The target is a Ppx/GppA phosphatase C-terminal domain-containing protein from Actinomycetota.

Target sequence: MSPPSPHHRHSYYVIRNSDLLSGFTDREIELIALIARYHRKGLPRATHPEFAALPKADQRLVRACAGLLRICIGLDRTHDARVAAIEVQADDGLLTVTAVPRDGVDIGLELFSAAERTDLLTEALDLTVQVAGAT

Starting binder sequence: MSEEEEEIADKYGRSLLLALFAILYEDKDPERVDRLYKKAISIIEKTEFSKFFKKFSGKEVKKALEKLKKKLEKQ

Here is the predicted structure of the unmutated complex.
Amino acid sequence: MSPPSPHHRHSYYVIRNSDLLSGFTDREIELIALIARYHRKGLPRATHPEFAALPKADQRLVRACAGLLRICIGLDRTHDARVAAIEVQADDGLLTVTAVPRDGVDIGLELFSAAERTDLLTEALDLTVQVAGAT
Amino acid sequence: MSEEEEEIADKYGRSLLLALFAILYEDKDPERVDRLYKKAISIIEKTEFSKFFKKFSGKEVKKALEKLKKKLEKQ
């Protein structure tokens, strides 16, 4: 079996072949590897064999976890904890994540990064996910 | 919470935590993992899926990260 493409190699392959996950079932390891695959790659698709083979509940878990990671990593894009807090509001099919910056800190990059990455979580939750800055 | 729901929540919470470890493997930054995990939980708590995610305390997250860090140092 050929190795995965370069985009998959560091996350998926390392996880599948790591002893760091000893004590987890093969199913749990596969879920973790797929979450890592999809947190920064294209969306999961029915044509992706490893994803398509999962039960529907597991597919939703992978989408939800990867979607959460995409947004949260974007909110910490600079690795500098510039977003001090988030406020989350759910209303009639809309989930709004409002980022609150540390005093005097610009979070424009974090807002842009997270706002571009809401589609996977939107799909997983079956509701619209939005990211906004505090006013 | 029923025994079944509690088991599901713990299992999914562990999976999310370990996915965070996998993603941040190169950074080896447990404080970043902690703050990202807490934000992720804050988001999912506002949805009907909150029952499938058990919150880990900061102590539990730190313990898991210390275990992972020790394994990485041996490599």

Nothing here was measured in a lab: every structure and outcome is a computer prediction.

## Round 1

If the K11Y/L18Y/A40R variant were built, would it outbind the starting design? Binder Lys11 rests against target Glu28, Leu18 against target Leu21 and Phe24, and Ala40 grazes target Leu68 and Cys72.

Prediction: Probably not; it would fall far short. No reliable bound arrangement emerges. Larger side chains at 18 and 40 may crowd the interface, but no substitution can be singled out.

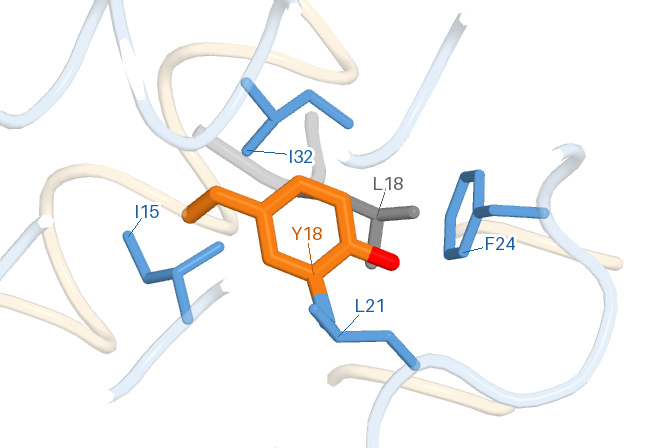
L18Y near target Ile15, Leu21, Phe24 and Ile32, with the old side chain gray, the new one orange and target residues blue. These views use one predicted model apiece and draw its polar contacts as dashes; only those that persist from model to model count as bonds in the text.

## Round 2

What would you expect from A19L/R35L/Q75N? Binder Ala19 touches target Ile35, and Gln75 hydrogen-bonds to target Asp19. Binder Arg35 forms a salt bridge with target Asp76 and a hydrogen bond to the His79 backbone.

Prediction: Expect much weaker binding. The binder's placement is uncertain. Leucine cannot reproduce arginine's polar bonds, and position 19 may lack room for it.

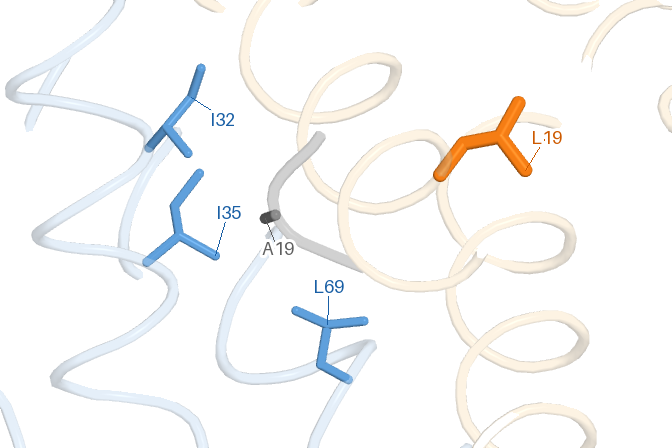
A19L laid onto the earlier design's pose, near target Ile32, Ile35 and Leu69.

## Round 3

Should I prioritize A19V/R35I/A40G? Binder Ala19 meets target Ile35, Arg35 pairs with target Asp76, and Ala40 brushes target Leu68 and Cys72.

Prediction: No; binding falls sharply. Again there is no dependable model of the complex. Besides the loss of arginine's charge, valine and glycine suit helices less well than alanine, which may contribute.

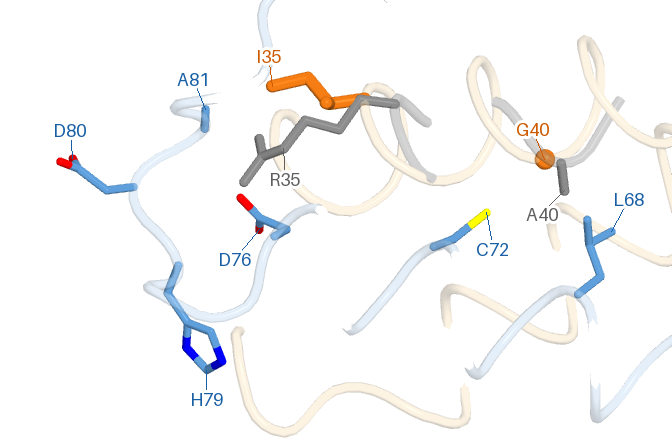
R35I/A40G near target Leu68, Cys72, Asp76 and His79.

## Round 4

Is binding preserved, improved or reduced following L18G/F21M/E26D? Binder Leu18 lies against target Leu21 and Phe24, while Phe21 and Glu26 make no consistent target contact.

Prediction: Greatly improved, and this becomes the best design so far. The binder shifts: Gly18 only skims target Ile32, Met21 packs against target Leu20 and Leu21, and Asp26 hydrogen-bonds to target Ser11. Binder Lys11 gains a salt bridge with target Asp58, though some hydrogen bonds elsewhere disappear. Removing bulk at 18 may let the first helix settle, but the three substitutions share the credit.

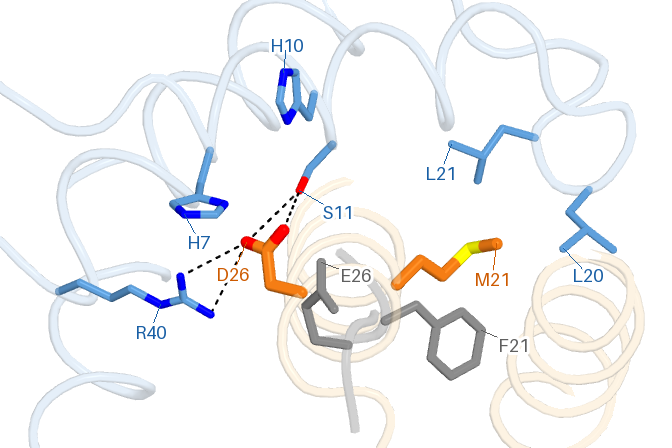
E26D/F21M near target His10, Ser11, Leu20 and Leu21.

## Round 5

Is L20P/E48Q/A64R tolerated without loss of predicted affinity? In the design carrying L18G/F21M/E26D, binder Leu20 grazes target Leu69, Glu48 forms a salt bridge with target Arg60, and Ala64 has no regular contact.

Prediction: No, much affinity is lost. Pro20 meets target Ile32, Ile35 and Ala36, but the binder moves and both its Lys11 and Glu48 salt bridges vanish. Proline, lacking a backbone amide hydrogen, probably distorts the first helix.

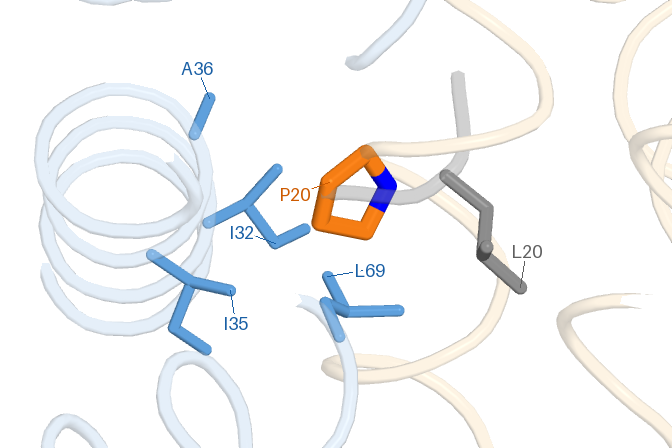
L20P near target Ile32, Ile35, Ala36 and Leu69.

## Round 6

Would Y12Q/M21W/K39R outbind the best design so far? Binder Tyr12 touches target Leu61, and Met21 touches target Leu20 and Leu21. Binder Lys39 runs along target Cys72, Leu75, Val83 and Ile86, hydrogen-bonding to the Val83 backbone.

Prediction: Probably not; it would be far weaker. Most contacts survive, though Arg39 loses target Leu75 and binder Lys11 loses target Leu61. These small differences do not explain the drop.

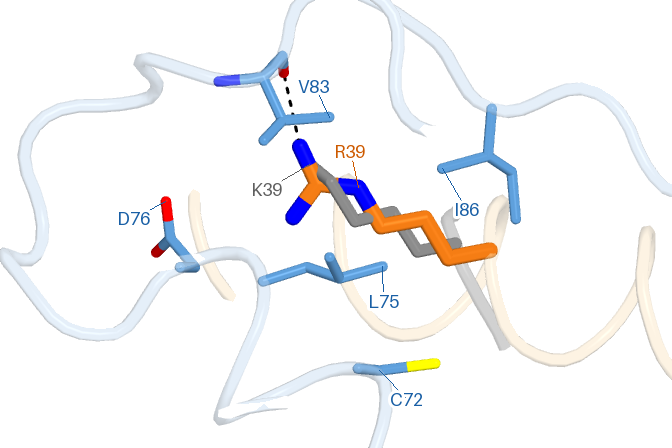
K39R near target Cys72, Leu75, Val83 and Ile86.

## Round 7

What would you expect from R14A/K67Q/L68I? Binder Arg14 packs against target Phe24, forms a salt bridge with Glu28 and hydrogen-bonds to the Gly23 backbone. Binder Lys67 and Leu68 both touch target Leu20.

Prediction: Expect far weaker binding. Ala14 keeps only the Phe24 contact, and Gln67 and Ile68 leave the target. Losing both polar anchors and hydrophobic cover plausibly accounts for the result.

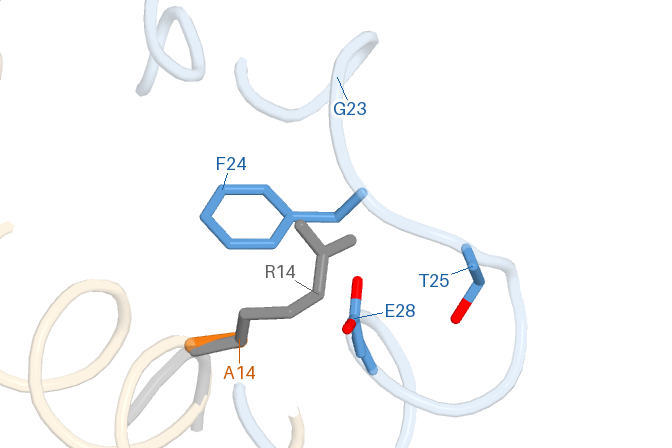
R14A near target Gly23, Phe24 and Glu28.

## Round 8

Should I prioritize R14N/R32K/E48L? Each original binder residue forms a salt bridge: Arg14 with target Glu28, Arg32 with target Asp76, and Glu48 with target Arg60. Arg32 also hydrogen-bonds to target His79.

Prediction: No; binding drops steeply. The complex cannot be modelled reliably. Removing two charges and shortening a third side chain may weaken widely separated anchors at once.

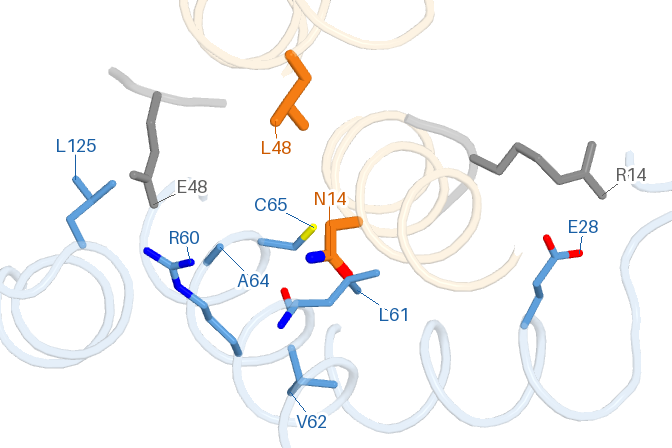
R14N/E48L laid onto the earlier design's pose, near target Glu28, Arg60 and Leu125.

## Round 9

Is binding preserved, improved or reduced following I23T/K39Y/K71Q? Binder Ile23 touches target His39 and Leu69, Lys39 lies along target Cys72, Leu75, Val83 and Ile86, and Lys71 grazes target Ser18 and Asp19.

Prediction: Roughly preserved, and the substitutions are not carried forward. Tyr39 retains lysine's contacts, including the hydrogen bond to the target Val83 backbone, suggesting that positive charge is dispensable here. Thr23 keeps target His39, binder Leu20 takes over target Leu69, and Gln71 rests on target Ser18.

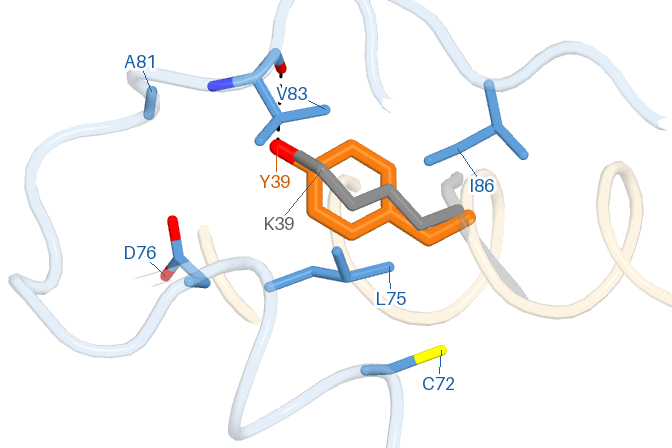
K39Y near target Cys72, Leu75, Val83 and Ile86.

## Round 10

Is G18I/I23Q/E48Q tolerated without loss of predicted affinity? Binder Gly18 skims target Ile32, Ile23 touches target His39 and Leu69, and Glu48 pairs with target Arg60.

Prediction: No, the loss is large. Ile18 contacts target Ile15, Leu21, Phe24 and Ile32, while Gln23 and Gln48 hydrogen-bond to target His39 and the Leu125 backbone, respectively. Yet binder Arg14 loses its polar bonds, and the Arg60 salt bridge disappears. Bulk at 18 may displace the helix, so added contacts need not help.

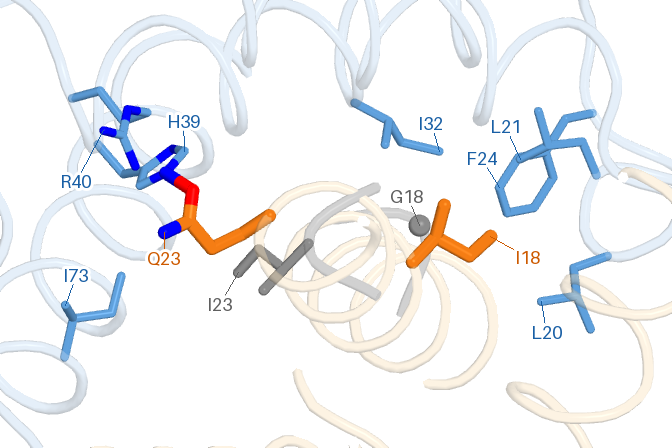
G18I/I23Q near target Leu21, Phe24, Ile32 and His39.

## Round 11

Would S42D/I43Y/L68V outbind the best design so far? Binder Ser42 touches target Ile86, Ile43 nestles among target Leu68, Ile86 and Val97, and binder Leu68 meets target Leu20.

Prediction: Probably not; it would trail far behind. Tyr43 additionally reaches target Val88, Leu95 and Leu121, Asp42 hydrogen-bonds to the target Ile86 backbone, and Val68 keeps its contact. Binder Lys39, however, loses target Ile86. Tyrosine may be too large or polar for this greasy pocket, though the contacts leave the cause open.

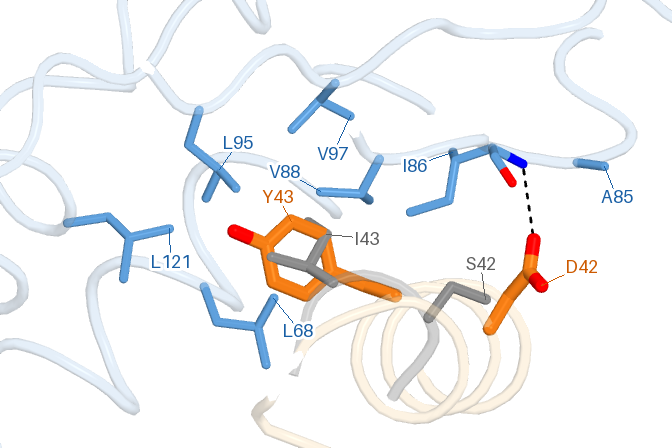
I43Y/S42D near target Leu68, Ile86, Val88 and Val97.

## Round 12

What would you expect from R14L/D26L/L36F? Binder Arg14 bonds to target Gly23 and Glu28, Asp26 hydrogen-bonds to target Ser11, and Leu36 packs against target Cys72 and Ile73.

Prediction: Expect considerably weaker binding. Leu14 touches only target Phe24, Leu26 merely rests on target Ser11, and Phe36 adds contact with target Asp76. Hydrophobic packing seems a poor replacement for the lost polar bonds.

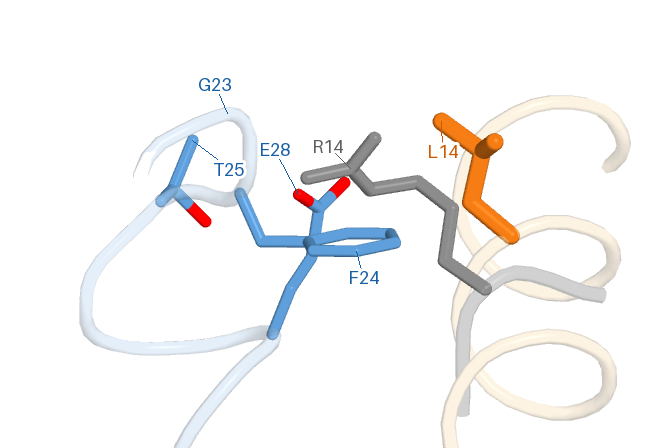
R14L near target Gly23, Phe24 and Glu28.

## Round 13

Should I prioritize Y12E/D27V/R35S? Binder Tyr12 covers target Leu61, Asp27 forms a salt bridge with target Arg40, and Arg35 forms one with target Asp76.

Prediction: No; binding falls a long way. Both salt bridges disappear, with Val27 out of contact and Ser35 just brushing target Val83. Glu12 still touches target Leu61, but a charged group probably suits that hydrophobic neighbor less than a ring does.

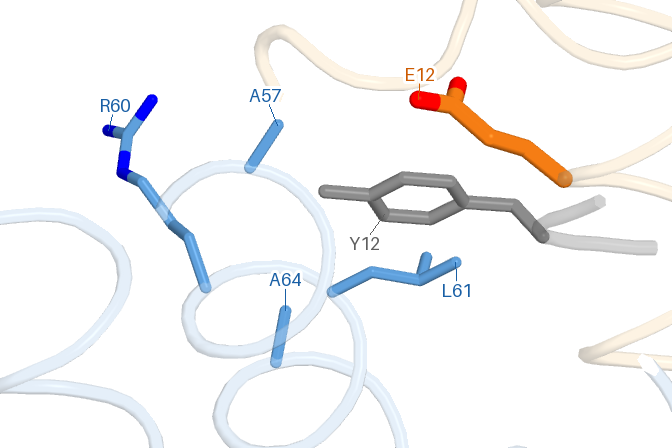
Y12E near target Ala57, Arg60, Leu61 and Ala64.

## Round 14

Is binding preserved, improved or reduced following R14I/R32M/L68Y? Binder Arg14 pairs with target Glu28, Arg32 bonds to target Asp76 and His79, and Leu68 touches target Leu20.

Prediction: Reduced, though less severely than in the other rounds replacing Arg14. Ile14 and Met32 keep only their packing, on target Phe24 and His79 respectively, and the missing salt bridges probably cost affinity. Tyr68 still touches target Leu20; whether it softens the loss is unclear.

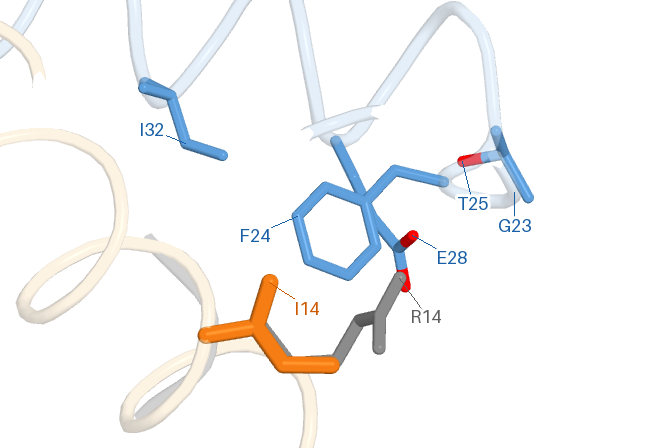
R14I near target Gly23, Phe24, Glu28 and Ile32.

## Round 15

Is R14F/R32H/L36M tolerated without loss of predicted affinity? Binder Arg14 and Arg32 pair with target Glu28 and Asp76, respectively, while Leu36 rests on target Cys72 and Ile73.

Prediction: No, affinity declines greatly. Phe14 touches only target Phe24. His32 hydrogen-bonds to target Asp76 and His79, and Met36 additionally reaches target Leu69. Both salt bridges are gone, however, and a mostly neutral histidine probably cannot match arginine's attraction to aspartate.

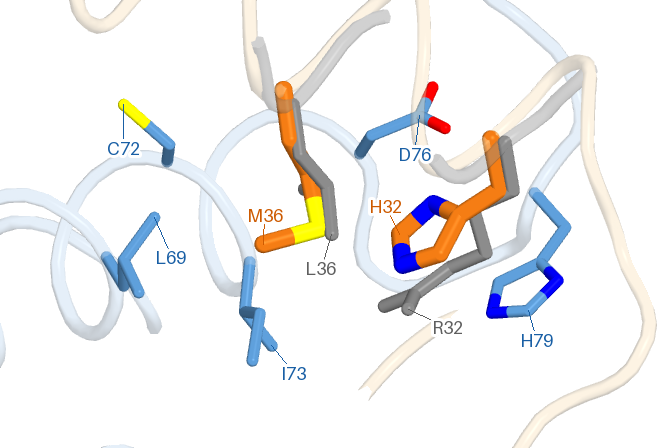
R32H/L36M near target Leu69, Cys72, Asp76 and His79.

## Round 16

Would L20K/R32K/K67R outbind the best design so far? Binder Leu20 grazes target Leu69, Arg32 bonds to target Asp76 and His79, and Lys67 touches target Leu20.

Prediction: Probably not; it would be much weaker. Lys20 and Arg67 make no lasting contact, and Lys32 loses arginine's bonds and sits near the like-charged target Arg40. Position 32 appears to need arginine's reach and branched tip as well as its charge, although Lys20 beside a hydrophobic surface may also hurt.

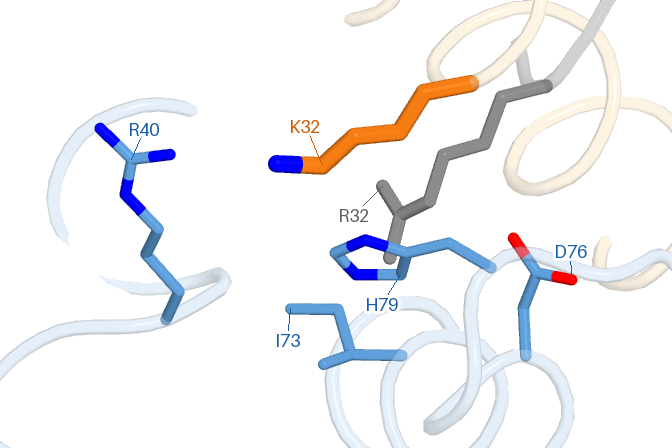
R32K near target Arg40, Asp76 and His79.

## Round 17

What would you expect from F49L/L68F/L72I? Binder Phe49 touches target Arg60, Ala64 and Leu125, binder Leu68 meets target Leu20, and Leu72 has no persistent contact.

Prediction: Expect stronger binding, making this the best design so far. Leu49 keeps only target Leu125, Phe68 rests on target Leu21, and binder Lys71 now packs against target Leu20. Ile72 stays off the interface. A better fit against the target's two leucines may help, but no substitution was tried alone.

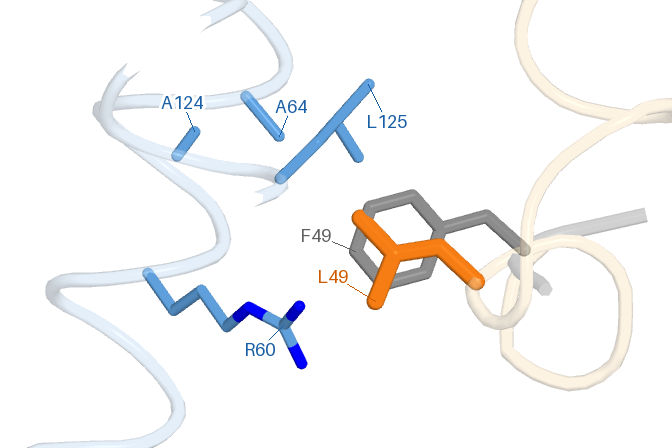
F49L near target Arg60, Ala64 and Leu125.

## What the predictions favor

The best design overall carries L18G/F21M/E26D/F49L/L68F/L72I. Its interface is modelled with confidence, and it is predicted to bind far better than the starting design.

Final binder sequence: MSEEEEEIADKYGRSLLGALMAILYDDKDPERVDRLYKKAISIIEKTELSKFFKKFSGKEVKKALEKFKKKIEKQ

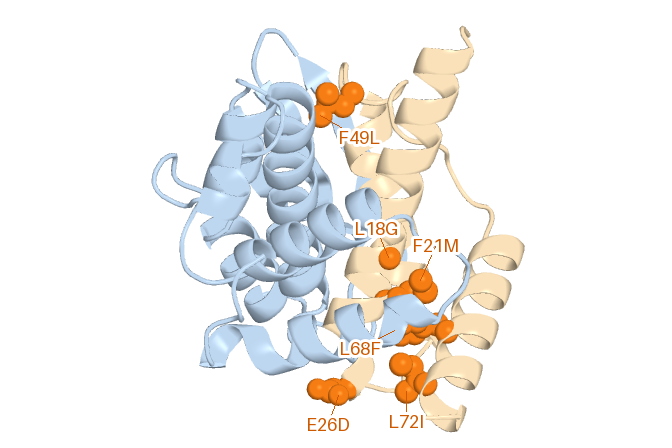
The final complex, with the target pale blue, the binder pale orange and side chains that differ from the start as orange spheres.

Because substitutions came in groups, these preferences are inferences. The predictions favor hydrophobic packing secured by specific charge pairs. Keep binder Arg14 against target Glu28, and Arg32 and Arg35 against target Asp76 and His79: every variant replacing one of them fared worse. Binder Lys11 and Glu48 supply further salt bridges, to target Asp58 and Arg60.

For packing, the models favor binder Tyr12 on target Leu61, Leu16 and Leu20 on target Leu69, Leu36 on target Cys72 and Ile73, and Ile43 among target Leu68, Ile86 and Val97. Binder Met21 and Phe68 cover target Phe24 and Leu21, respectively, while Asp26 hydrogen-bonds to target His10. Position 39 appears to accept lysine or tyrosine.

Keep binder positions 18 and 19 small, and avoid proline in the first helix, new charges against hydrophobic patches, and extra bulk that gains contacts at the expense of a salt bridge.